# A nanobody against a TerB family protein

The target was a TerB family tellurite resistance protein from Micromonosporaceae, possibly a single domain of it.

Target sequence: MIAYIRTMVKGEHAENDRIEARLDDQGWEGFGTLLGAVFYFAVNRRFPDGASPDEVIRFVSEMRRMTTGGPETDATSAEKLIMAALDPSIDTDIDPHVAGRVQGLTILHTLGADTVSDEELDALLTEAAALASRI

Starting nanobody, numbered sequentially along the chain: QVQLVESGGGSVQAGGSLRLSCAASGYTLSILAMAWFRQAPGKGDERVAVINIRTGRTNYADSVKGRFTISQDNAKNTVYLQMNSLKPEDTALYYCASYRFSEYFFTEPNWGQGTQVTVSS

The two are predicted to dock like this:
């Protein structure tokens, strides 16, 4: 499952499709946990000092505009999830399917298109896998 | 699965200081944040302070800014609330909360039993 996220972020579409087909056959158990962990570290890397609600609103607006699938993603849900990643005491009542879409979009926006080195990406994915394994 | 034990409450005169502790045990490795809440008689719950365990970032209620400081000792799975310049209106049951990571980044809250703080004139 880590390789699926890595190849998605790197734009390695042929390998990503092969991994997706393998996961479709073997099952996706635990993917939501890993995706949530990668999302947490991606958001906190992007906003290491936190963000105001206005900063999050502007970030979500840009993300939805610039990233494939962005205009179809609920802005309020994205704002809430990003705020909760920065302050985990914030309660969210977002449908898991909407949450997964927001998280995938955010990961692609913040980590894709060569915005991070391979070393930074692999360190982040290692931390995310460690967090996901602790539940 | 996470147990929280508060300590350090008591009675002080206005202007005094207290330091509260909240020790976490059990499934603590997935805790992302811890917070202090208070409940005064006849009032609803108020989040007075929160700390992101992994980043160290903090937030405070306006009513306590500049007087209260939340801090952590990660080696002990413990957070503290240093309360200075206490006022009678700070009288409340103080309790801590922990927020564990869960699927799709939903957090799972756990609550302590609380420790009483009483500030007299």
């Amino acid at each position: 499952m880590i390789a699926y996220i890595r190849t998605m972020v790197k734009g390695e579409h042929a390998e990503n499709d092969r991994i997706e087909a393998r996961l479709d056959d073997q099952g996706w158990e635990g993917f939501g946990t890993l995706l949530g962990a990668v999302f947490y570290f991606a958001v906190n890397r992007r906003f290491p000092d936190g963000a105001s609600p206005d900063e999050v609103i502007r970030f979500v607006s840009e993300m939805r505009r610039m990233t494939t699938g962005g205009p179809e993603t609920d802005a309020t849900s994205a704002e809430k999830l990003i705020m909760a990643a920065l302050d985990p005491s914030i309660d969210t009542d977002i449908d898991p399917h909407v949450a997964g879409r927001v998280q995938g979009l955010t990961i692609l926006h913040t980590l894709g298109a060569d915005t991070v080195s391979d070393e930074e990406l692999d360190a982040l994915l290692t931390e995310a896998a460690a967090l996901a394994s602790r539940i | 699965q996470v147990q929280l034990v508060e300590s350090g409450g008591g009675s002080v005169q206005a202007g005094g200081s207290l330091r509260l502790s909240c020790a976490a045990s059990g499934y603590t490795l997935s805790i992302l944040a811890m917070a202090w809440f208070r409940q005064a008689p006849g009032k609803g719950d108020e989040r007075v302070a929160v700390i992101n365990i992994r980043t160290g970032r903090t937030n405070y209620a306006d009513s306590v800014k500049g007087r209260f400081t939340i801090s952590q000792d990660n080696a002990k799975n413990t957070v503290y609330l240093q309360m200075n310049s206490l006022k009678p209106e700070d009288t409340a049951l103080y309790y801590c909360a922990s927020y564990r990571f869960s699927e799709y980044f939903f957090t799972e809250p756990n609550w302590g039993q609380g420790t009483q703080v009483t500030v007299s004139s």

All structures and outcomes here were computed predictions, and none was measured in a laboratory.

## Contacts around target P88 and N44

The first step changed S to G at position 30 in CDR1 and Y to L at position 99 in CDR3. Binder S30 had grazed target L131, R134 and I135, while Y99 had rested on target P88 and S89. The complex was predicted to form far less readily, and the starting sequence remained the working design. No reliable pose emerged. Aromatic rings stack well on proline, so losing the ring may have mattered.

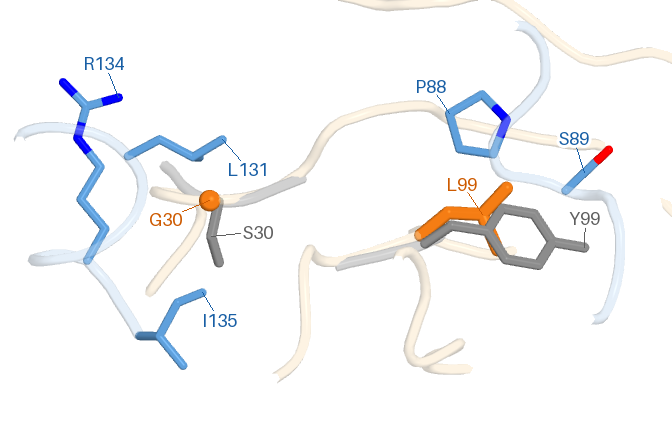
Y99L and S30G near target P88, S89, L131, R134 and I135, with old side chains gray, new ones orange and target residues blue. Throughout, dashed lines are the polar contacts of just the one model drawn; the discussion ignores those that don't recur across predictions.

Next came R to V at position 57 in CDR2. The arginine had hydrogen-bonded to target N44 and the backbones of F47, P48 and L86, and touched D49 and G50. The binder was predicted to attach less firmly, and the change was dropped. Valine kept only the D49 and G50 contacts. Binder N52 gained a bond to target N44, but that apparently could not replace arginine's long reach and multiple hydrogen-bond donors.

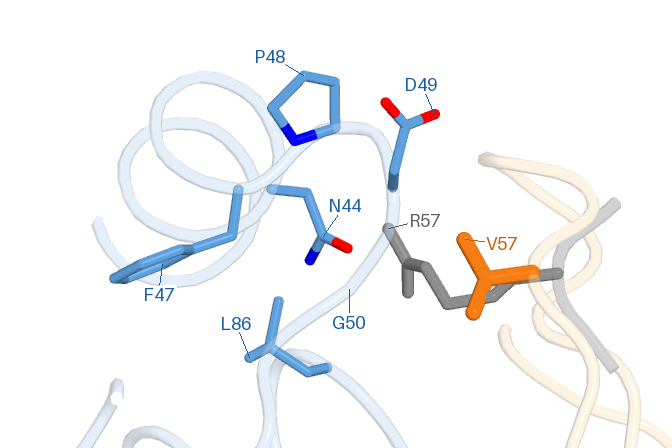
R57V near target N44, F47, P48, D49, G50 and L86.

The third step paired R to M at position 54, which had leaned on target Y40, with Y to L at position 99, over target P88 and S89. This was a large predicted loss for binding and was discarded. The model again found no dependable pose. Recurrence cast suspicion on binder L99, although it was never tested alone.

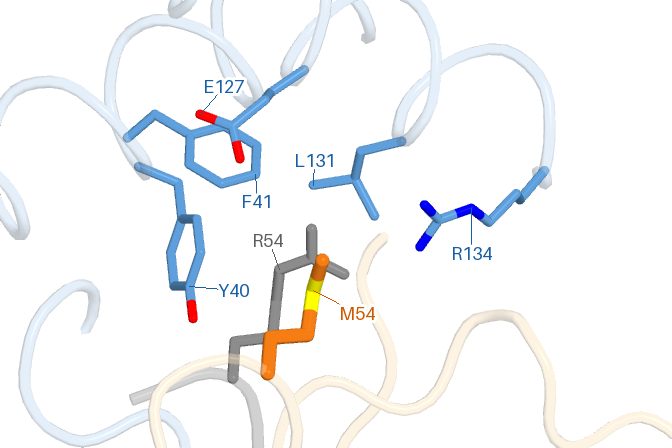
R54M near target Y40, F41, E127, L131 and R134.

The fourth step changed E to R at position 103, against target G32, and T to S at position 107, which had touched target P88 and hydrogen-bonded to its backbone. The modelled complex formed less readily, so neither change was kept. Binder R103 still reached G32, but S107 made no steady contact, and Y104 lost its bonds to target G32 and Q103. The charge reversal or the missing threonine methyl may have unsettled CDR3.

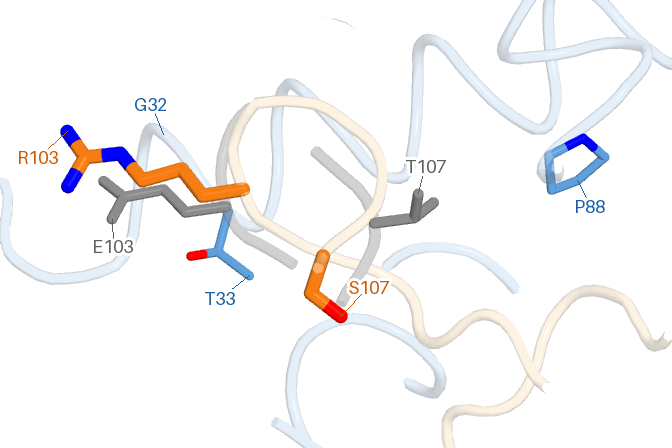
E103R and T107S near target G32, T33 and P88.

## CDR3 and the target helices

The fifth step changed L to G at position 29, Y to F at 99 and S to G at 102. Binder L29 had lain against target R134 and Y99 against P88 and S89, while S102 had no steady partner. The binder was expected to attach more firmly and became the working design. Its G29 backbone hydrogen-bonded to target R134, and F99 preserved the ring's contacts, suggesting that the hydroxyl was dispensable. The glycines may have helped the loops settle, but no change was isolated.

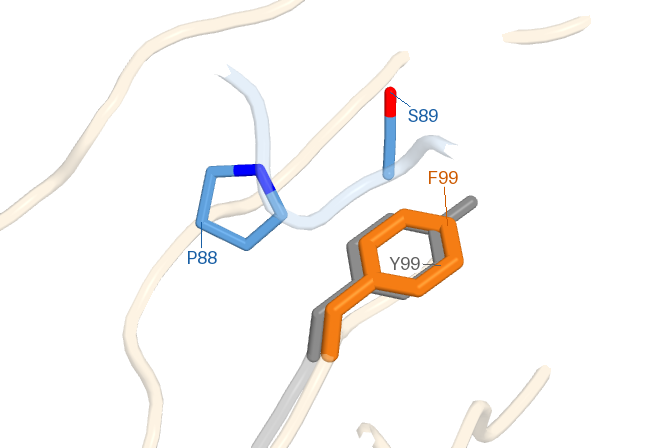
Y99F near target P88 and S89.

The sixth step changed S to M at position 30, R to I at 57, F to I at 99 and Y to I at 104. Binder S30 had touched target R134, R57 had bonded around N44, F99 had covered P88, and Y104 had bonded through its backbone to G32 and Q103. The set was a large predicted loss and was dropped. No trustworthy pose remained, plausibly because the arginine's bonds and the ring over the proline vanished together.

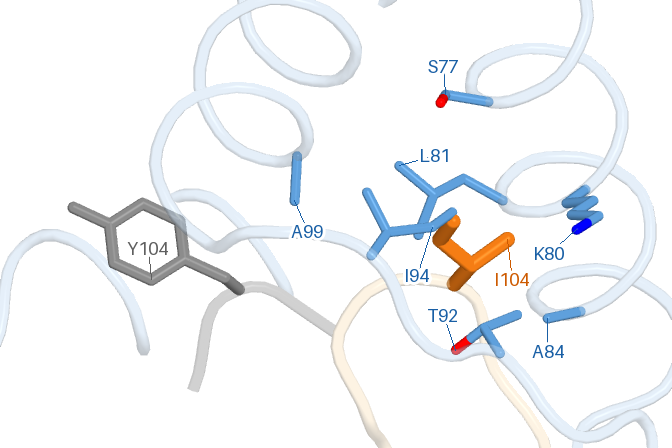
Y104I, laid onto the earlier design's pose, near target S77, K80, L81, A84, T92, I94 and A99.

The seventh step changed R to K at position 54, F to Y at 101 and Y to R at 104. Binder R54 had sat on target Y40 near the like-charged R134, F101 on T33, G36, A37, L131 and I135, and Y104 against G32, G100 and Q103. The complex was predicted to form less readily, leaving the working design unchanged. Binder K54 retained the like-charge pairing. Y101 added bonds to the target backbone at T33 and A37, but R104 had no steady contact, a loss that may have outweighed them.

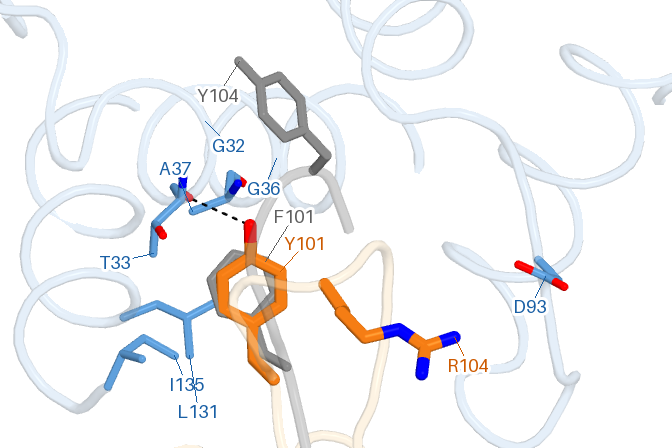
F101Y and Y104R near target G32, T33, G36, A37, D93, L131 and I135.

## CDR1, CDR2 and the surface around target Y40

The eighth step changed S to Y at position 30, L to W at 32 and R to N at 57. Binder S30 had met target R134, L32 had touched Y40, P88 and L131, and R57 had bridged N44 and the neighboring backbone. The binder was predicted to hold less firmly and was set aside. Both new rings found contacts, Y30 with target L131 and R134, and W32 with Y40, A85 and P88. However, binder N57 bonded only to target P48, probably being too short to span the site.

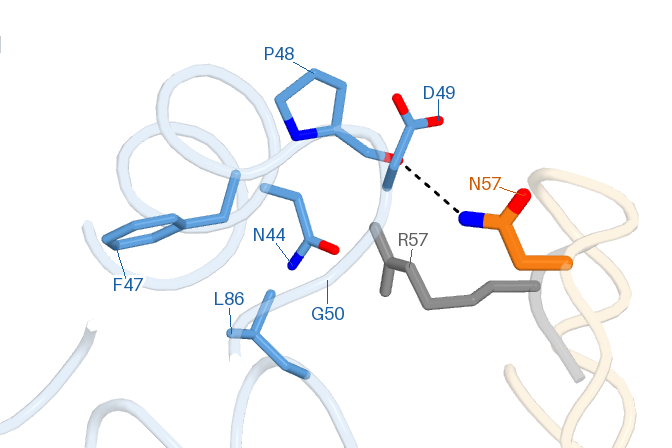
R57N near target N44, F47, P48, D49, G50 and L86.

The ninth step changed G to K at position 29, R to K at 57, N to S at 59 and T to N at 107. Binder G29 had bonded to target R134, R57 to N44 and nearby backbone, and T107 to P88, while N59 had brushed D87. The combination was a large computed loss and was discarded. No reliable pose was found. Lysine lacks arginine's broad hydrogen-bonding head, though the other changes could equally have been responsible.

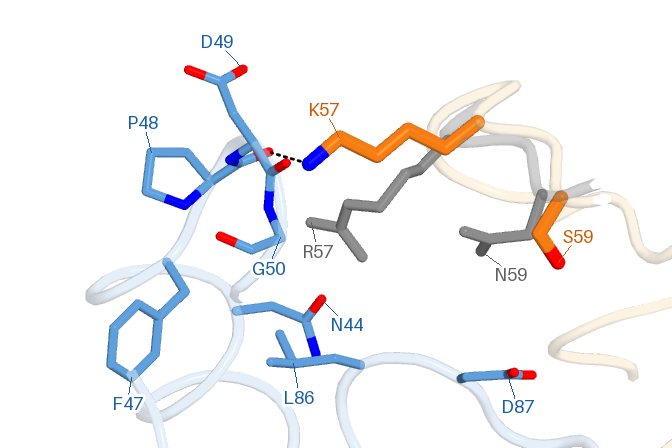
R57K and N59S near target N44, F47, P48, D49, G50, L86 and D87.

The tenth step changed S to T at position 30, T to N at 55, R to N at 100 and F to L at 101. Binder S30 had touched target R134, T55 had skimmed Y40 and N44, R100 had no steady partner, and F101 had covered the patch around A37 and L131. The modelled complex formed more readily, and all four changes entered the working design. Binder T30 reached target L131, R134 and I135, N55 hydrogen-bonded to N44, and L101 kept the old contacts except I135. The added amide bond and threonine packing may both have helped.

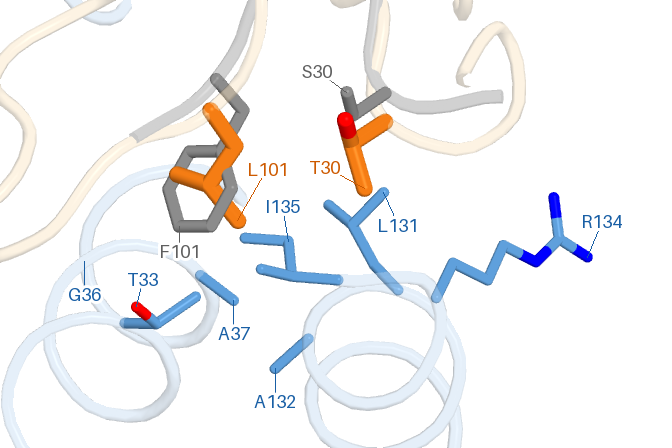
F101L and S30T near target T33, G36, A37, L131, A132, R134 and I135.

## The CDR3 tip and the central contacts

The eleventh step changed Y to S at position 27, which had no steady contact, and Y to E at 104, which had met target G32, L35, G100 and Q103. The binder was predicted to attach more firmly, and both changes were carried forward. Binder E104 now touched target P96, G102 and E103 bonded to T33, and F105 left G36, F39 and Y40. Since isoleucine and arginine at 104 had appeared in weaker predictions, any benefit there probably came from this particular loop rearrangement rather than simply removing tyrosine.

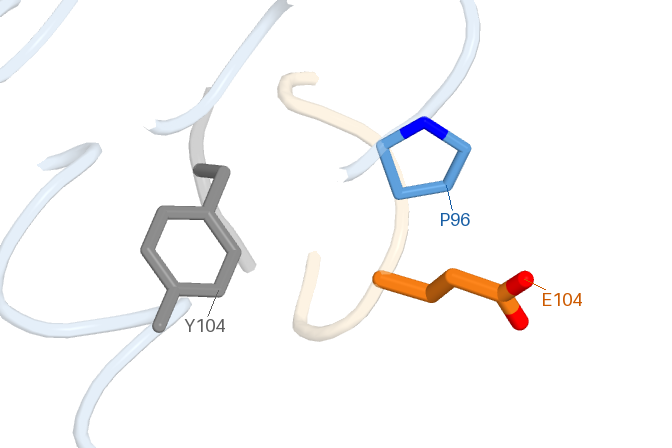
Y104E near target P96, with the old binder laid onto the new pose.

The twelfth step changed L to Y at position 32, N to A at 59 and F to K at 99. Binder L32 had contacted target Y40 and P88, N59 had grazed D87, and F99 had covered P88 and S89. This was a large predicted loss, and none was retained. The model gave no dependable pose, as with every variant lacking an aromatic residue at binder position 99.

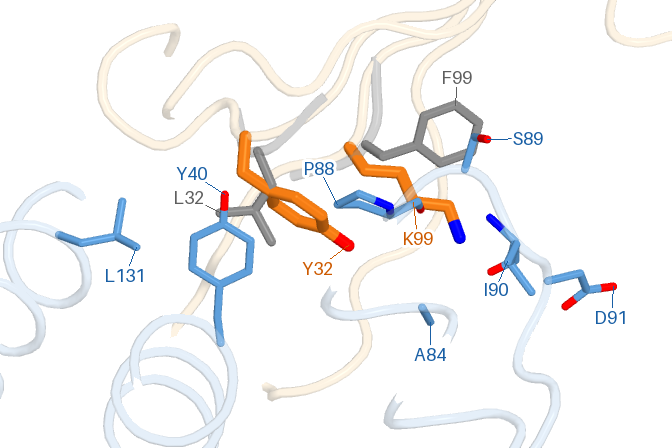
L32Y and F99K, laid onto the earlier design's pose, near target Y40, A84, P88, S89, I90, D91 and L131.

The thirteenth step changed only N to D at position 52, which had hydrogen-bonded to target Y40. The complex was predicted to form more readily, and the aspartate joined the working design. The same bond persisted, so the contacts did not explain the gain. A carboxylate may simply accept the tyrosine's hydrogen bond more strongly.

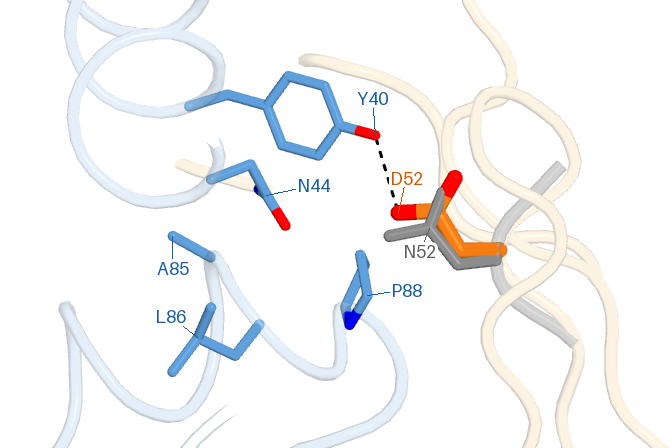
N52D near target Y40, N44, A85, L86 and P88.

The fourteenth step changed A to Y at position 33 and T to V at 107. Both old residues had touched target P88, the threonine only lightly. The binder was expected to attach far less firmly and was dropped. Binder Y33 bonded to the target backbone at A85, but V107 had no steady contact, L32 left P88, and N55 and R57 lost bonds to N44 and F47, respectively. The bulky ring may have displaced its neighbors.

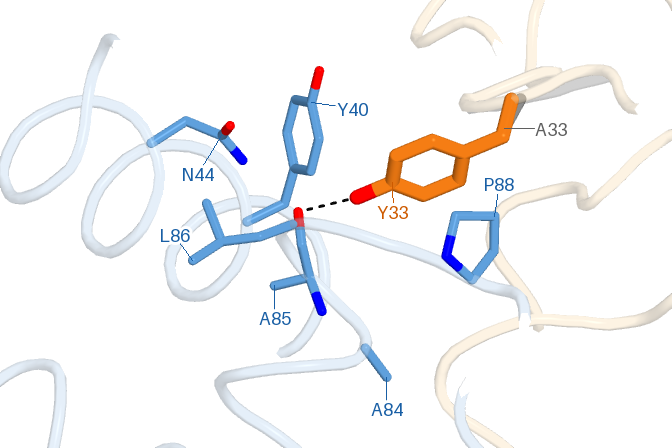
A33Y near target Y40, N44, A84, A85, L86 and P88.

The fifteenth step changed L to S at position 32, D to F at 52 and G to E at 102. Binder L32 had touched target Y40 and P88, D52 had bonded to Y40, and G102 to T33. This was a large predicted loss and was discarded. The nanobody took a different pose, with F52 on target D122 and A123, S32 without a steady contact and E102 grazing target A3. Disrupting both Y40 contacts may have released it.

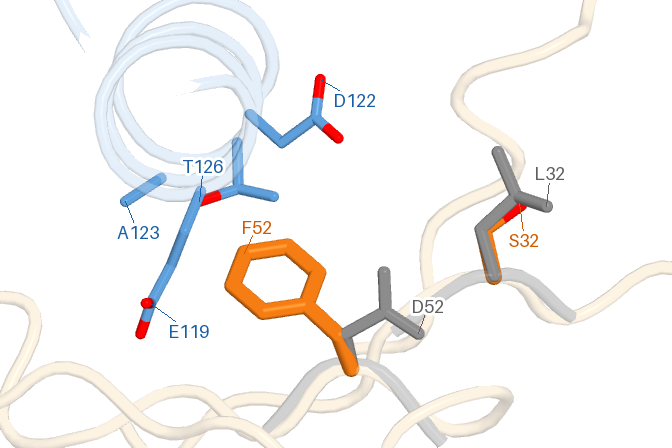
D52F and L32S near target E119, D122, A123 and T126, with the old binder laid onto the new pose.

## What the target wants from a binder

The best design came from the thirteenth step. It was predicted to bind far better than the start, with a confidently modelled interface.

Final sequence: QVQLVESGGGSVQAGGSLRLSCAASGSTGTILAMAWFRQAPGKGDERVAVIDIRNGRTNYADSVKGRFTISQDNAKNTVYLQMNSLKPEDTALYYCASFNLGEEFFTEPNWGQGTQVTVSS

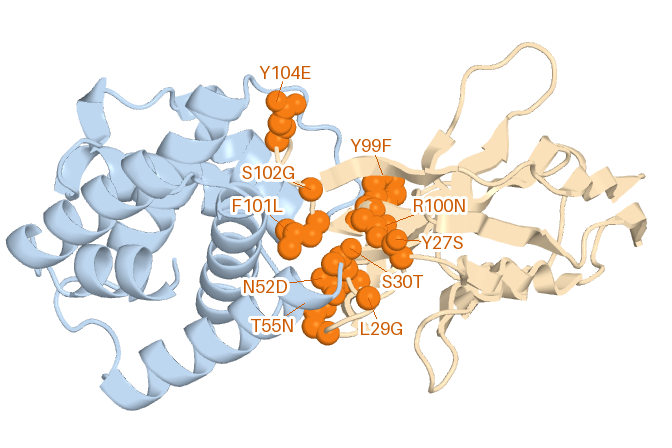
The final complex, with the target pale blue, the binder pale orange and side chains that differ from the start as orange spheres.

The predictions favored binder R57 for target N44 and the nearby backbone, and D52 for target Y40, the two preferences supported by single changes. From combined changes, they favored an aromatic ring at binder position 99 over target P88, compact L32 and A33 beside it, a hydrogen-bonding N55 and a small T30.

In the final model, binder R47 formed a salt bridge with target D87, L101 covered the patch around A37 and L131, and G102 and E103 bonded to T33. Binder E104 and F105 met target P96, while F106 occupied the largely hydrophobic surface of G36, F39, Y40, L81, A84 and A85.

The predictions argued against replacing binder R57 and, less conclusively, against removing the ring at 99, adding bulk at 32 or 33, or putting a large hydrophobic side chain at 52.